# A nanobody against a CYTH domain, side chain by side chain

The target is a CYTH domain-containing protein from Planococcaceae: MDIHTEIEFKSMLTKEEYKRILDAFPFTTYRQKNEYLDTVDHQFSQQKKGCRIRTKNSNFELTIKTPISQDETEERNWSLTAEQYKQFLLTRDLSYIDPLFSQPLLTIGTVVTVRSEGSYKSGVLMVDHSIYEFHEDYEVEFEVTDSRLGREEFESFLHEFELPYRPAEKKLVRMKTSGKH

The starting binder is a nanobody (VHH): QVQLQESGGGLVQPGGSLRLSCAASGFTFDFYAMSWVRQAPGEGREWVSGIKGGGSYTDYADSVKGRFTIARDNVKNTLYLLMDSLKSDDTAVYYCAKSKGYKYGKSDSEFDSWGQGTQVTVSS

Predicted starting complex, target first:
């Protein structure tokens, strides 16, 4: 298990802005899948926590996100083996991992993301194209280690690229947006 | 730039078969659900069949179940419709349509890109 604090700033992008940013920087691009999880009685959402399994290549990462402040989130991470992930698909049981997972976990939604990642000033830019069940969106995230400096640098980034600031909800919230089948 | 190009339409006798193809470019094909939608002369558009991005789930309108098969080749970026036991009621322009996400909807508003269409005519 790994625990750390994530400090990040986000803004929604148009498709055209997404392309323009990608053309301006050398990014490393990769695909990831996020399966969001909760109990039947919504244990994590009631505590304002997010629970997910992220698949990237052959790696599976279980994460609990707990908000600390406006721009700060505690992340608790566990690596799952491929066999543990296969067993989860059958049993919905992760109780052997940590007491936090004492009840079966249901998939409440899935997001496929193409993430382009690169260094910018003191932090890391993440430029995301996310595909949901019936819609898609684009987002830039700036992950930093210092909140004040990071905010200044993110505002400079938006200004430099002539990007309006567009507040971004969590991906978990955005995946519930209209377009249901 | 998303491009969808249908082919394989034509004139066929009742009971005959056709295979439609749709070549896709300008987007990551396997991320998105795809559908076939048809329009008979003087009629509205009718959703015919859909397939999820990975190809693991397919569905059909009741009018074509058991006669039509949808498939996709995610290596060649091509969508297919195999049409068997064709009837005069199947006469229409057939369109390839791209969904906005990895599942398909069935109404026109659920699609963000369309092909030019290919004519299928079943002569009785």
């Amino acid at each position: 298990m790994d625990i750390h604090t994530e400090i990040e700033f986000k803004s929604m992008l148009t498709k055209e802005e997404y392309k323009r940013i990608l053309d301006a920087f050398p990014f490393t691009t990769y695909r990831q899948k996020n399966e969001y999880l909760d109990t039947v009685d919504h244990q994590f959402s009631q505590q304002k926590k997010g629970c997910r399994i992220r698949t990237k290549n052959s790696n599976f990462e279980l994460t609990i996100k707990t908000p600390i402040s406006q721009d700060e989130t505690e992340e608790r991470n566990w690596s799952l083996t491929a066999e543990q992930y296969k067993q989860f698909l059958l049993t919905r049981d992760l109780s052997y991992i940590d007491p936090l997972f004492s009840q079966p976990l249901l998939t409440i939604g899935t997001v496929v993301t193409v993430r382009s990642e690169g260094s910018y000033k003191s932090g890391v830019l993440m430029v995301d194209h996310s595909i949901y069940e019936f819609h898609e969106d684009y987002e830039v995230e700036f992950e930093v280690t210092d909140s004040r400096l990071g905010r200044e640098e993110f505002e400079s980034f938006l200004h430099e690229f002539e990007l309006p600031y567009r507040p971004a909800e969590k991906k978990l919230v955005r995946m519930k947006t209209s377009g249901k089948h | 730039q998303v491009q969808l190009q249908e082919s394989g339409g034509g004139l066929v006798q009742p009971g005959g078969s056709l295979r439609l193809s749709c070549a896709a470019s300008g987007f990551t094909f396997d991320f998105y659900a795809m559908s076939w939608v048809r329009q008979a002369p003087g009629e509205g558009r009718e959703w015919v069949s859909g397939i999820k991005g990975g190809g693991s789930y397919t569905d059909y309108a009741d009018s074509v179940k058991g006669r039509f098969t949808i498939a996709r080749d995610n290596v060649k970026n091509t969508l297919y419709l195999l049409m068997d036991s064709l009837k005069s009621d199947d006469t229409a322009v057939y369109y390839c349509a791209k969904s906005k996400g990895y599942k398909y909807g069935k109404s026109d508003s659920e699609f963000d890109s369309w092909g030019q269409g290919t004519q299928v005519t079943v002569s009785s």

The site combines the target's strand residues R31, T110, V112, V114, H129, I131 and E136 with a loop running from Y132 to H135. Numbering is sequential along each chain and follows no antibody scheme. All structures and binding effects here are computed rather than measured.

Each candidate is built on and compared with the parent, the best design so far. Changes are always to the nanobody.

## CDR1 and its polar partners

What does D30F/Y32M do? In the binding loop CDR1, D30 forms a salt bridge with target R31, while Y32 hydrogen-bonds to target H129 and E136 and rests against I131 and E136.

Prediction: Binding is reduced, and the candidate has no reliable placement. Neither replacement can reproduce those polar bonds, so either loss could be responsible.

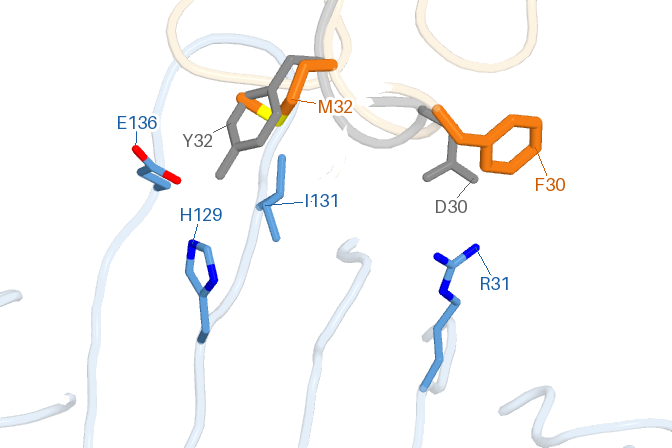
D30F/Y32M on the parent's pose, with old side chains gray, new ones orange, and target R31, H129, I131 and E136 blue. Dashes in these pictures mark polar contacts in a single prediction; the text goes by what most predictions agree on, which may be fewer bonds.

How does D30S/F31L fare? It alters the same salt bridge along with F31, whose ring lies against target R31, V112, V114 and I131.

Prediction: The pair reduces binding and leaves the pose uncertain. Serine lacks the charge and leucine offers less surface, but this candidate cannot separate the two effects.

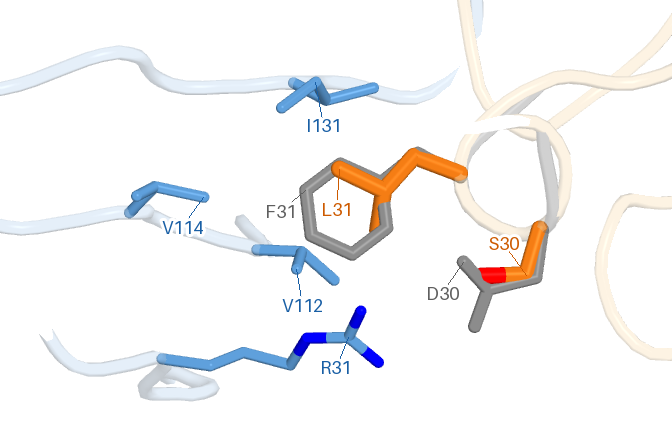
D30S/F31L overlaid on the parent's pose, near target R31, V112, V114 and I131.

What about reversing two charges with D30K/K100D? D30 pairs with target R31, and K100 in CDR3 grazes target F134, H135 and E136.

Prediction: Binding is reduced, with no dependable complex. Repulsion is plausible at both places, as lysine would face target R31 and aspartate would approach target E136.

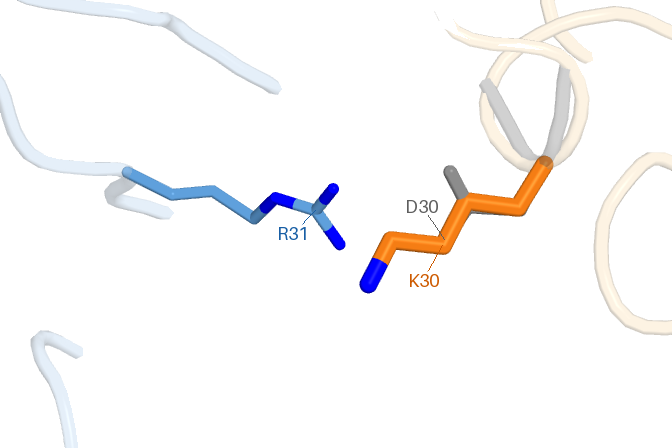
D30K on the parent's pose, beside target R31.

What follows from Y32P/Y104H? Y32 bonds to target H129 and E136, whereas Y104 in CDR3 only brushes target F134.

Prediction: Reduced binding, without a clear pose. Proline cannot make tyrosine's side-chain hydrogen bonds and may bend CDR1, though the histidine could also contribute.

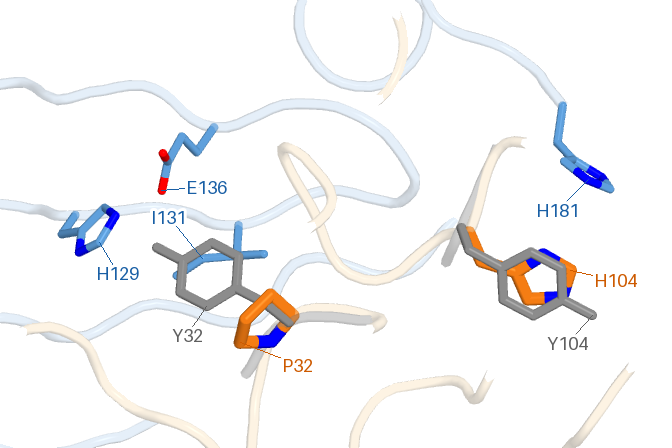
Y32P/Y104H on the parent's pose, with target H129, I131, E136 and H181.

## CDR3 and the neighboring loops

How does CDR3 respond to Y102N/K103F? Y102 lies against target T110, I131, Y132 and E133, and hydrogen-bonds to the T110 backbone. Its own backbone pairs with target Y132 and E133. K103 adds a backbone bond and a salt bridge to target E133, and leans on E133 and F134.

Prediction: Binding is reduced, and no trustworthy arrangement emerges. Losing the ring's surface, the charge pair, or both is the likely cost.

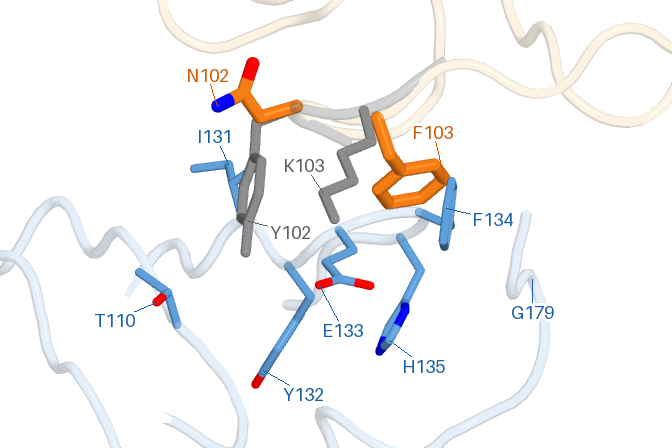
Y102N/K103F on the parent's pose, with target T110 and I131 through H135.

What happens with Y32T/Y102F? Both tyrosines touch target I131, with Y32 bonding to target H129 and E136, and Y102 to target T110.

Prediction: This candidate shows reduced binding and an unresolved pose. Threonine is probably too short to reach Y32's partners, while phenylalanine keeps the ring but lacks the hydroxyl.

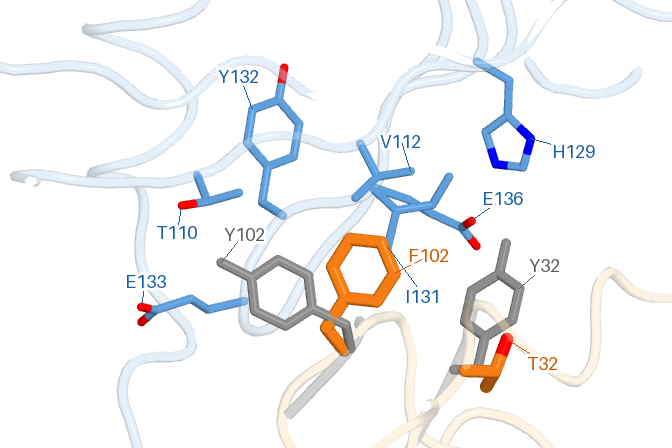
Y32T/Y102F on the parent's pose, among target residues including T110, H129, I131 and E136.

Where does D30P/K103G lead? These residues form salt bridges with target R31 and E133, respectively.

Prediction: Binding is reduced, and the contacts cannot be assigned. Removing both charges may explain it, as may the altered backbone flexibility that proline and glycine bring.

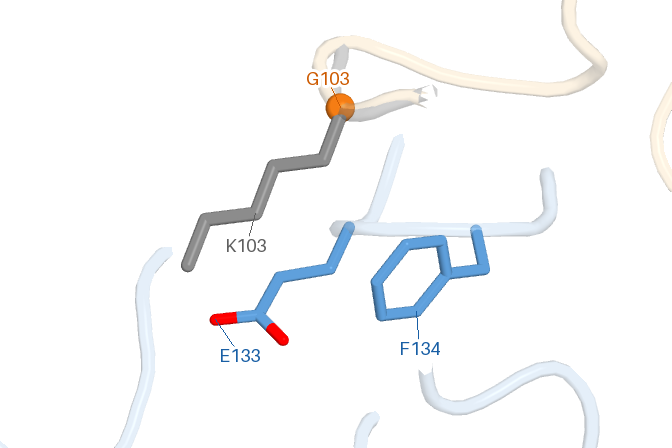
K103G on the parent's pose, next to target E133 and F134.

What does G55N/Y104I do at the margins? G55 in CDR2 has no consistent target contact, and Y104 just skims target F134.

Prediction: Binding is reduced, with no convincing pose. The parent's contacts do not explain why.

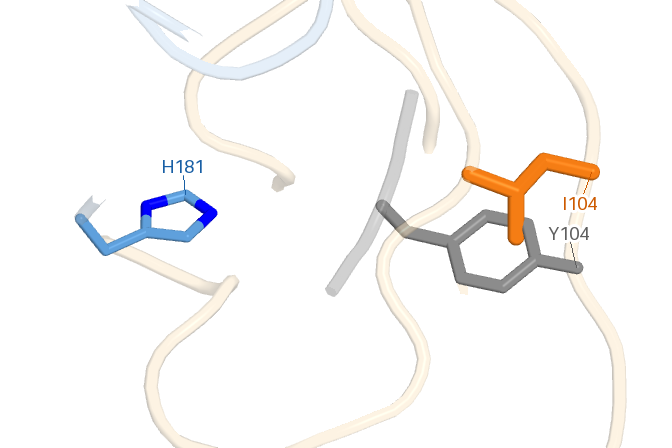
Y104I, shown with target H181.

## The strands around target V112

How does T28L/Y102I compare? T28 in CDR1 lightly touches target R31, while Y102 spans target T110 and I131 through E133.

Prediction: Binding is improved, and this candidate becomes the parent. I102 gives up the hydrogen bond to target T110 and the packing against E133, but gains V112 and keeps the backbone pairing. L28 grazes target R31, V114 and H129. Aliphatic side chains may suit these valine-bearing strands, though neither change can be credited alone.

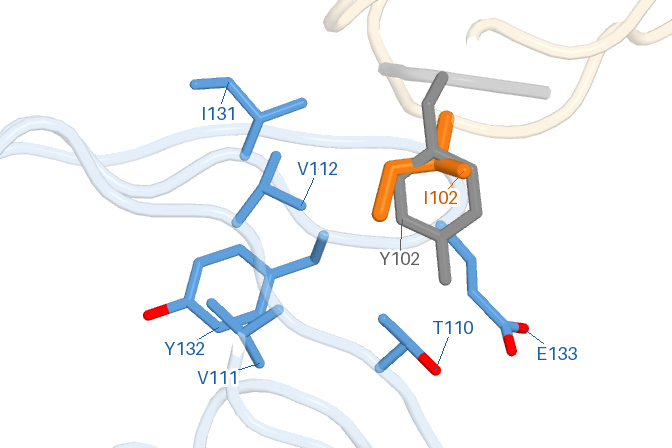
Y102I among target T110, V111, V112, I131, Y132 and E133.

What does F31L do by itself? The phenylalanine sits against target R31, V112, V114 and I131.

Prediction: It improves binding, so L31 joins L28 and I102 in the parent. Leucine keeps close contact only with target R31, so the contacts do not explain the gain. The earlier D30S/F31L result may reflect the lost salt bridge, although that candidate also had a different parent.

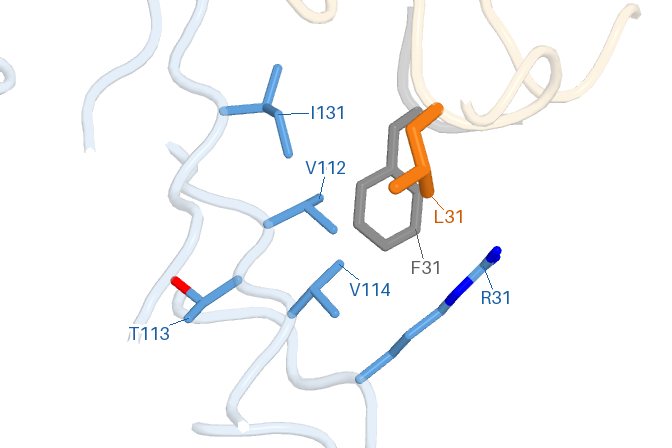
F31L with target R31, V112, T113, V114 and I131.

## Around the target's loop and R31

What comes of L28E/K103N? L28 sits at the fringe of target R31 and V114, while K103 bridges to target E133 and rests on F134.

Prediction: Binding is greatly reduced, and the nanobody cannot be placed reliably. Asparagine cannot supply the salt bridge, a loss shared with the other K103 replacements, but glutamate at 28 may also hurt.

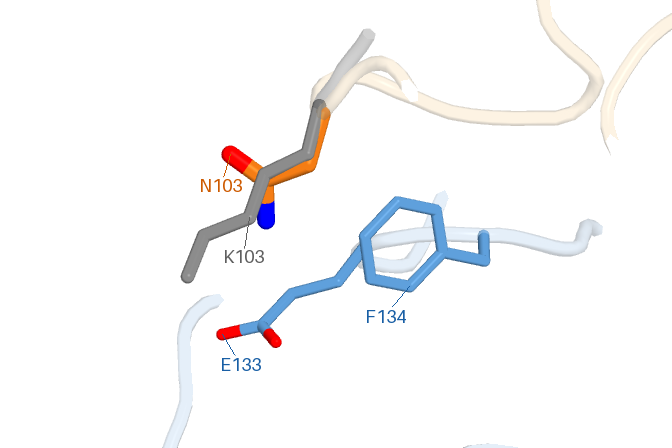
K103N on the parent's pose, beside target E133 and F134.

How about K98P/G101A? Both CDR3 residues make only glancing contact, K98 with target E136 and G101 with target I131 through H135.

Prediction: Sharply reduced binding, with no settled pose. Proline restricts the backbone and alanine adds bulk, so either might disturb the shape that aligns CDR3 with the target's loop.

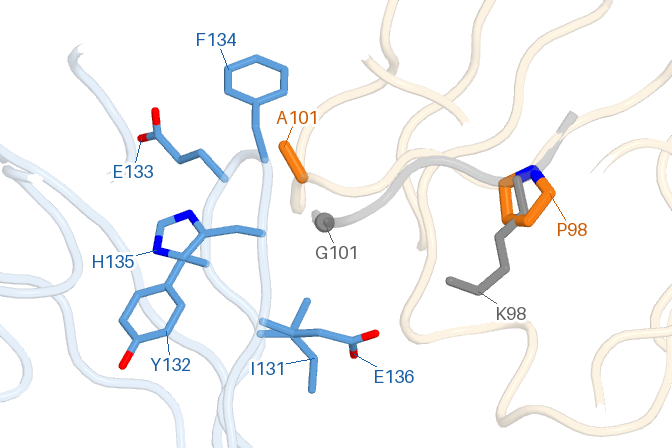
K98P/G101A on the parent's pose, along target I131 through E136.

What is the effect of K100F alone? The lysine brushes target I131, F134, H135 and E136.

Prediction: Binding is strongly reduced, and the geometry is uncertain. Light contact can evidently hide an important residue. Its positive charge near target E136 may matter, which would also fit D30K/K100D.

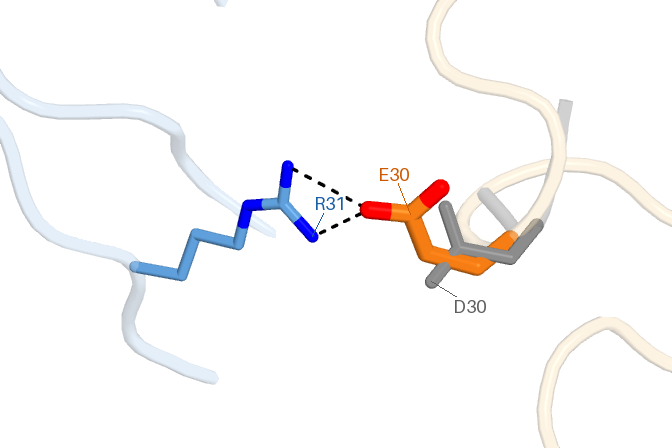
K100F on the parent's pose, near target F134 and H135.

How does D30E/Y104L turn out? D30 pairs with target R31, and Y104 makes faint contact with target F134.

Prediction: Binding is reduced. E30 keeps the salt bridge and adds packing against target R31, while L104 still skims target F134. These contacts offer no clear reason for the decline.

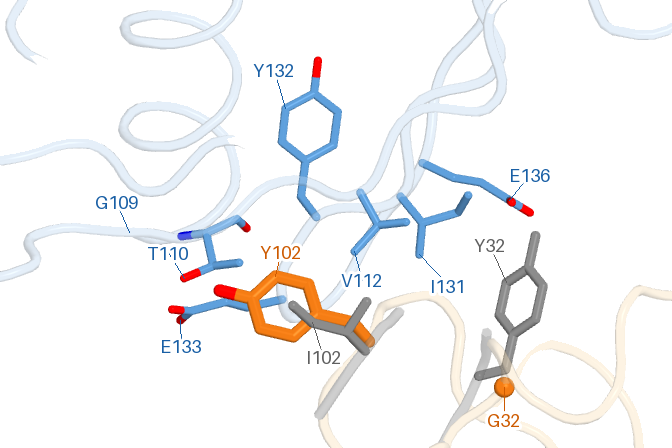
D30E beside target R31.

## Either side of target I131

What happens with Y32G/I102Y? Y32 bonds to target H129 and E136, and I102 nestles against target T110, V112, I131 and Y132.

Prediction: Binding is greatly reduced, with no credible complex. Tyrosine already fits at 102 in the starting design, so suspicion falls mainly on removing the side chain at 32.

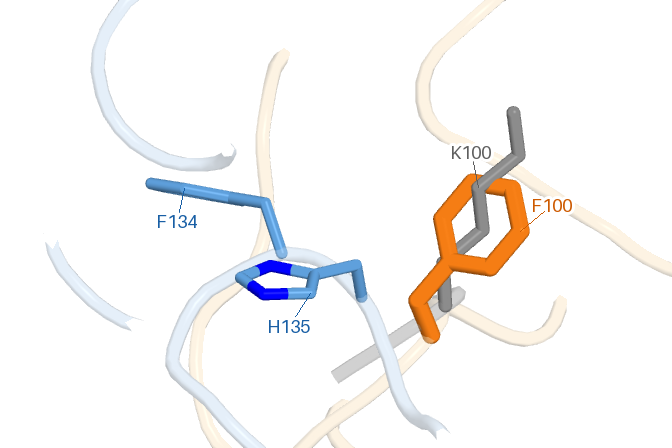
Y32G/I102Y on the parent's pose, with target residues including T110, V112, I131 and E136.

And Y32T alone? The tyrosine lies against target I131 while reaching H129 and E136.

Prediction: This single change reduces binding severely and leaves the pose undetermined. Threonine has a hydroxyl too, but probably needs the length and surface of a ring to serve here.

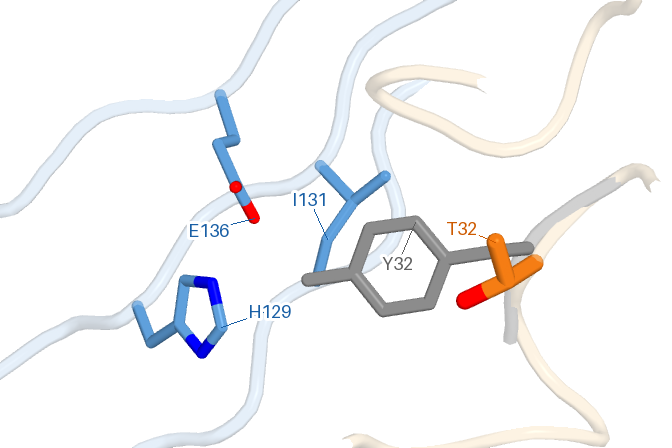
Y32T on the parent's pose, facing target H129, I131 and E136.

What does D30E/Y32H give? It alters the salt bridge to target R31 and the hydrogen bonds to target H129 and E136.

Prediction: Much reduced binding, again without a firm pose. Histidine is aromatic and polar but shorter than tyrosine. Since E30 keeps its salt bridge in D30E/Y104L, H32 is the likelier main cause.

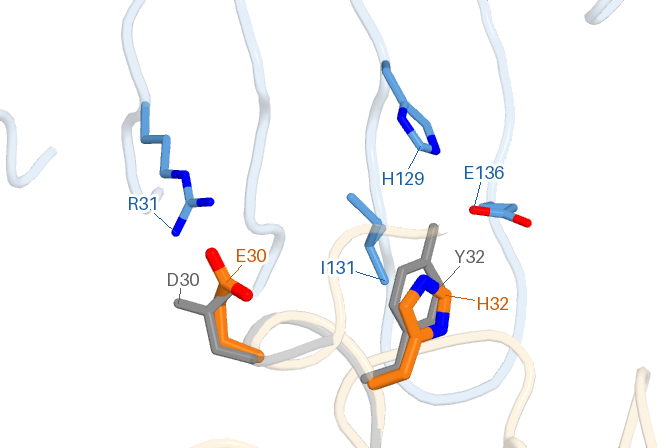
D30E/Y32H on the parent's pose, with target R31, H129, I131 and E136.

How does I102Y/G105P fare? I102 contacts target T110, V112, I131 and Y132, while G105 in CDR3 scarcely reaches target F134.

Prediction: Binding is improved, and both changes are kept. Y102 trades the contact with target V112 for its original bond to T110 and packing against E133. P105 rests on target F134 and may also stiffen CDR3, but the two changes' contributions are not separated.

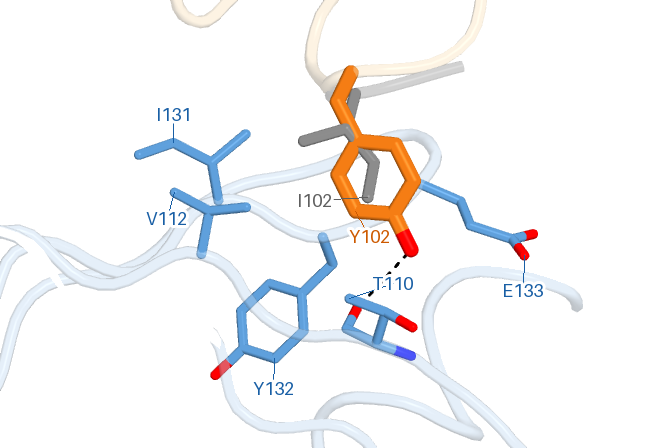
I102Y with target T110, V112, I131, Y132 and E133.

## The whole interface

The best design carries T28L/F31L/G105P. Its predicted binding is greatly improved over the start, and its interface is modelled with moderate confidence.

Its sequence is: QVQLQESGGGLVQPGGSLRLSCAASGFLFDLYAMSWVRQAPGEGREWVSGIKGGGSYTDYADSVKGRFTIARDNVKNTLYLLMDSLKSDDTAVYYCAKSKGYKYPKSDSEFDSWGQGTQVTVSS

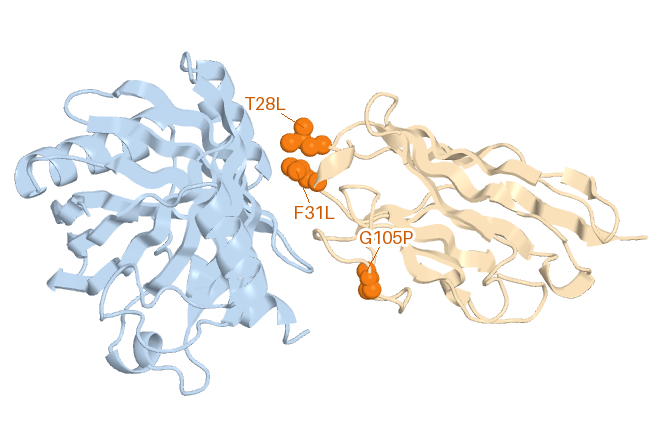
The final complex, with the target pale blue, the binder pale orange, and side chains that differ from the start as orange spheres.

In CDR1, the predictions favor tyrosine at 32, with a ring to cover target I131 and a hydroxyl to reach H129 and E136. Every candidate replacing it has reduced predicted binding. They also favor aspartate at 30 opposite target R31, though that position never changes alone. Leucine is preferred to phenylalanine at 31, at least alongside L28 and I102, while the separate value of L28 is unknown.

In CDR3, the favored designs pair the backbone at 102 and 103 with target Y132 and E133. Position 102 accepts tyrosine or isoleucine, both offering nonpolar surface to target T110 and I131. Lysine at 103 complements target E133, and proline at 105 supplies a surface for target F134. The nanobody's D112 remains close to the like-charged target E136, a possible repulsion that no candidate tests.

The predictions argue against shortening Y32, removing either salt bridge, or treating lightly contacting residues as free to change. K100 is best kept, and paired changes suggest similar caution with K98, G101 and Y104.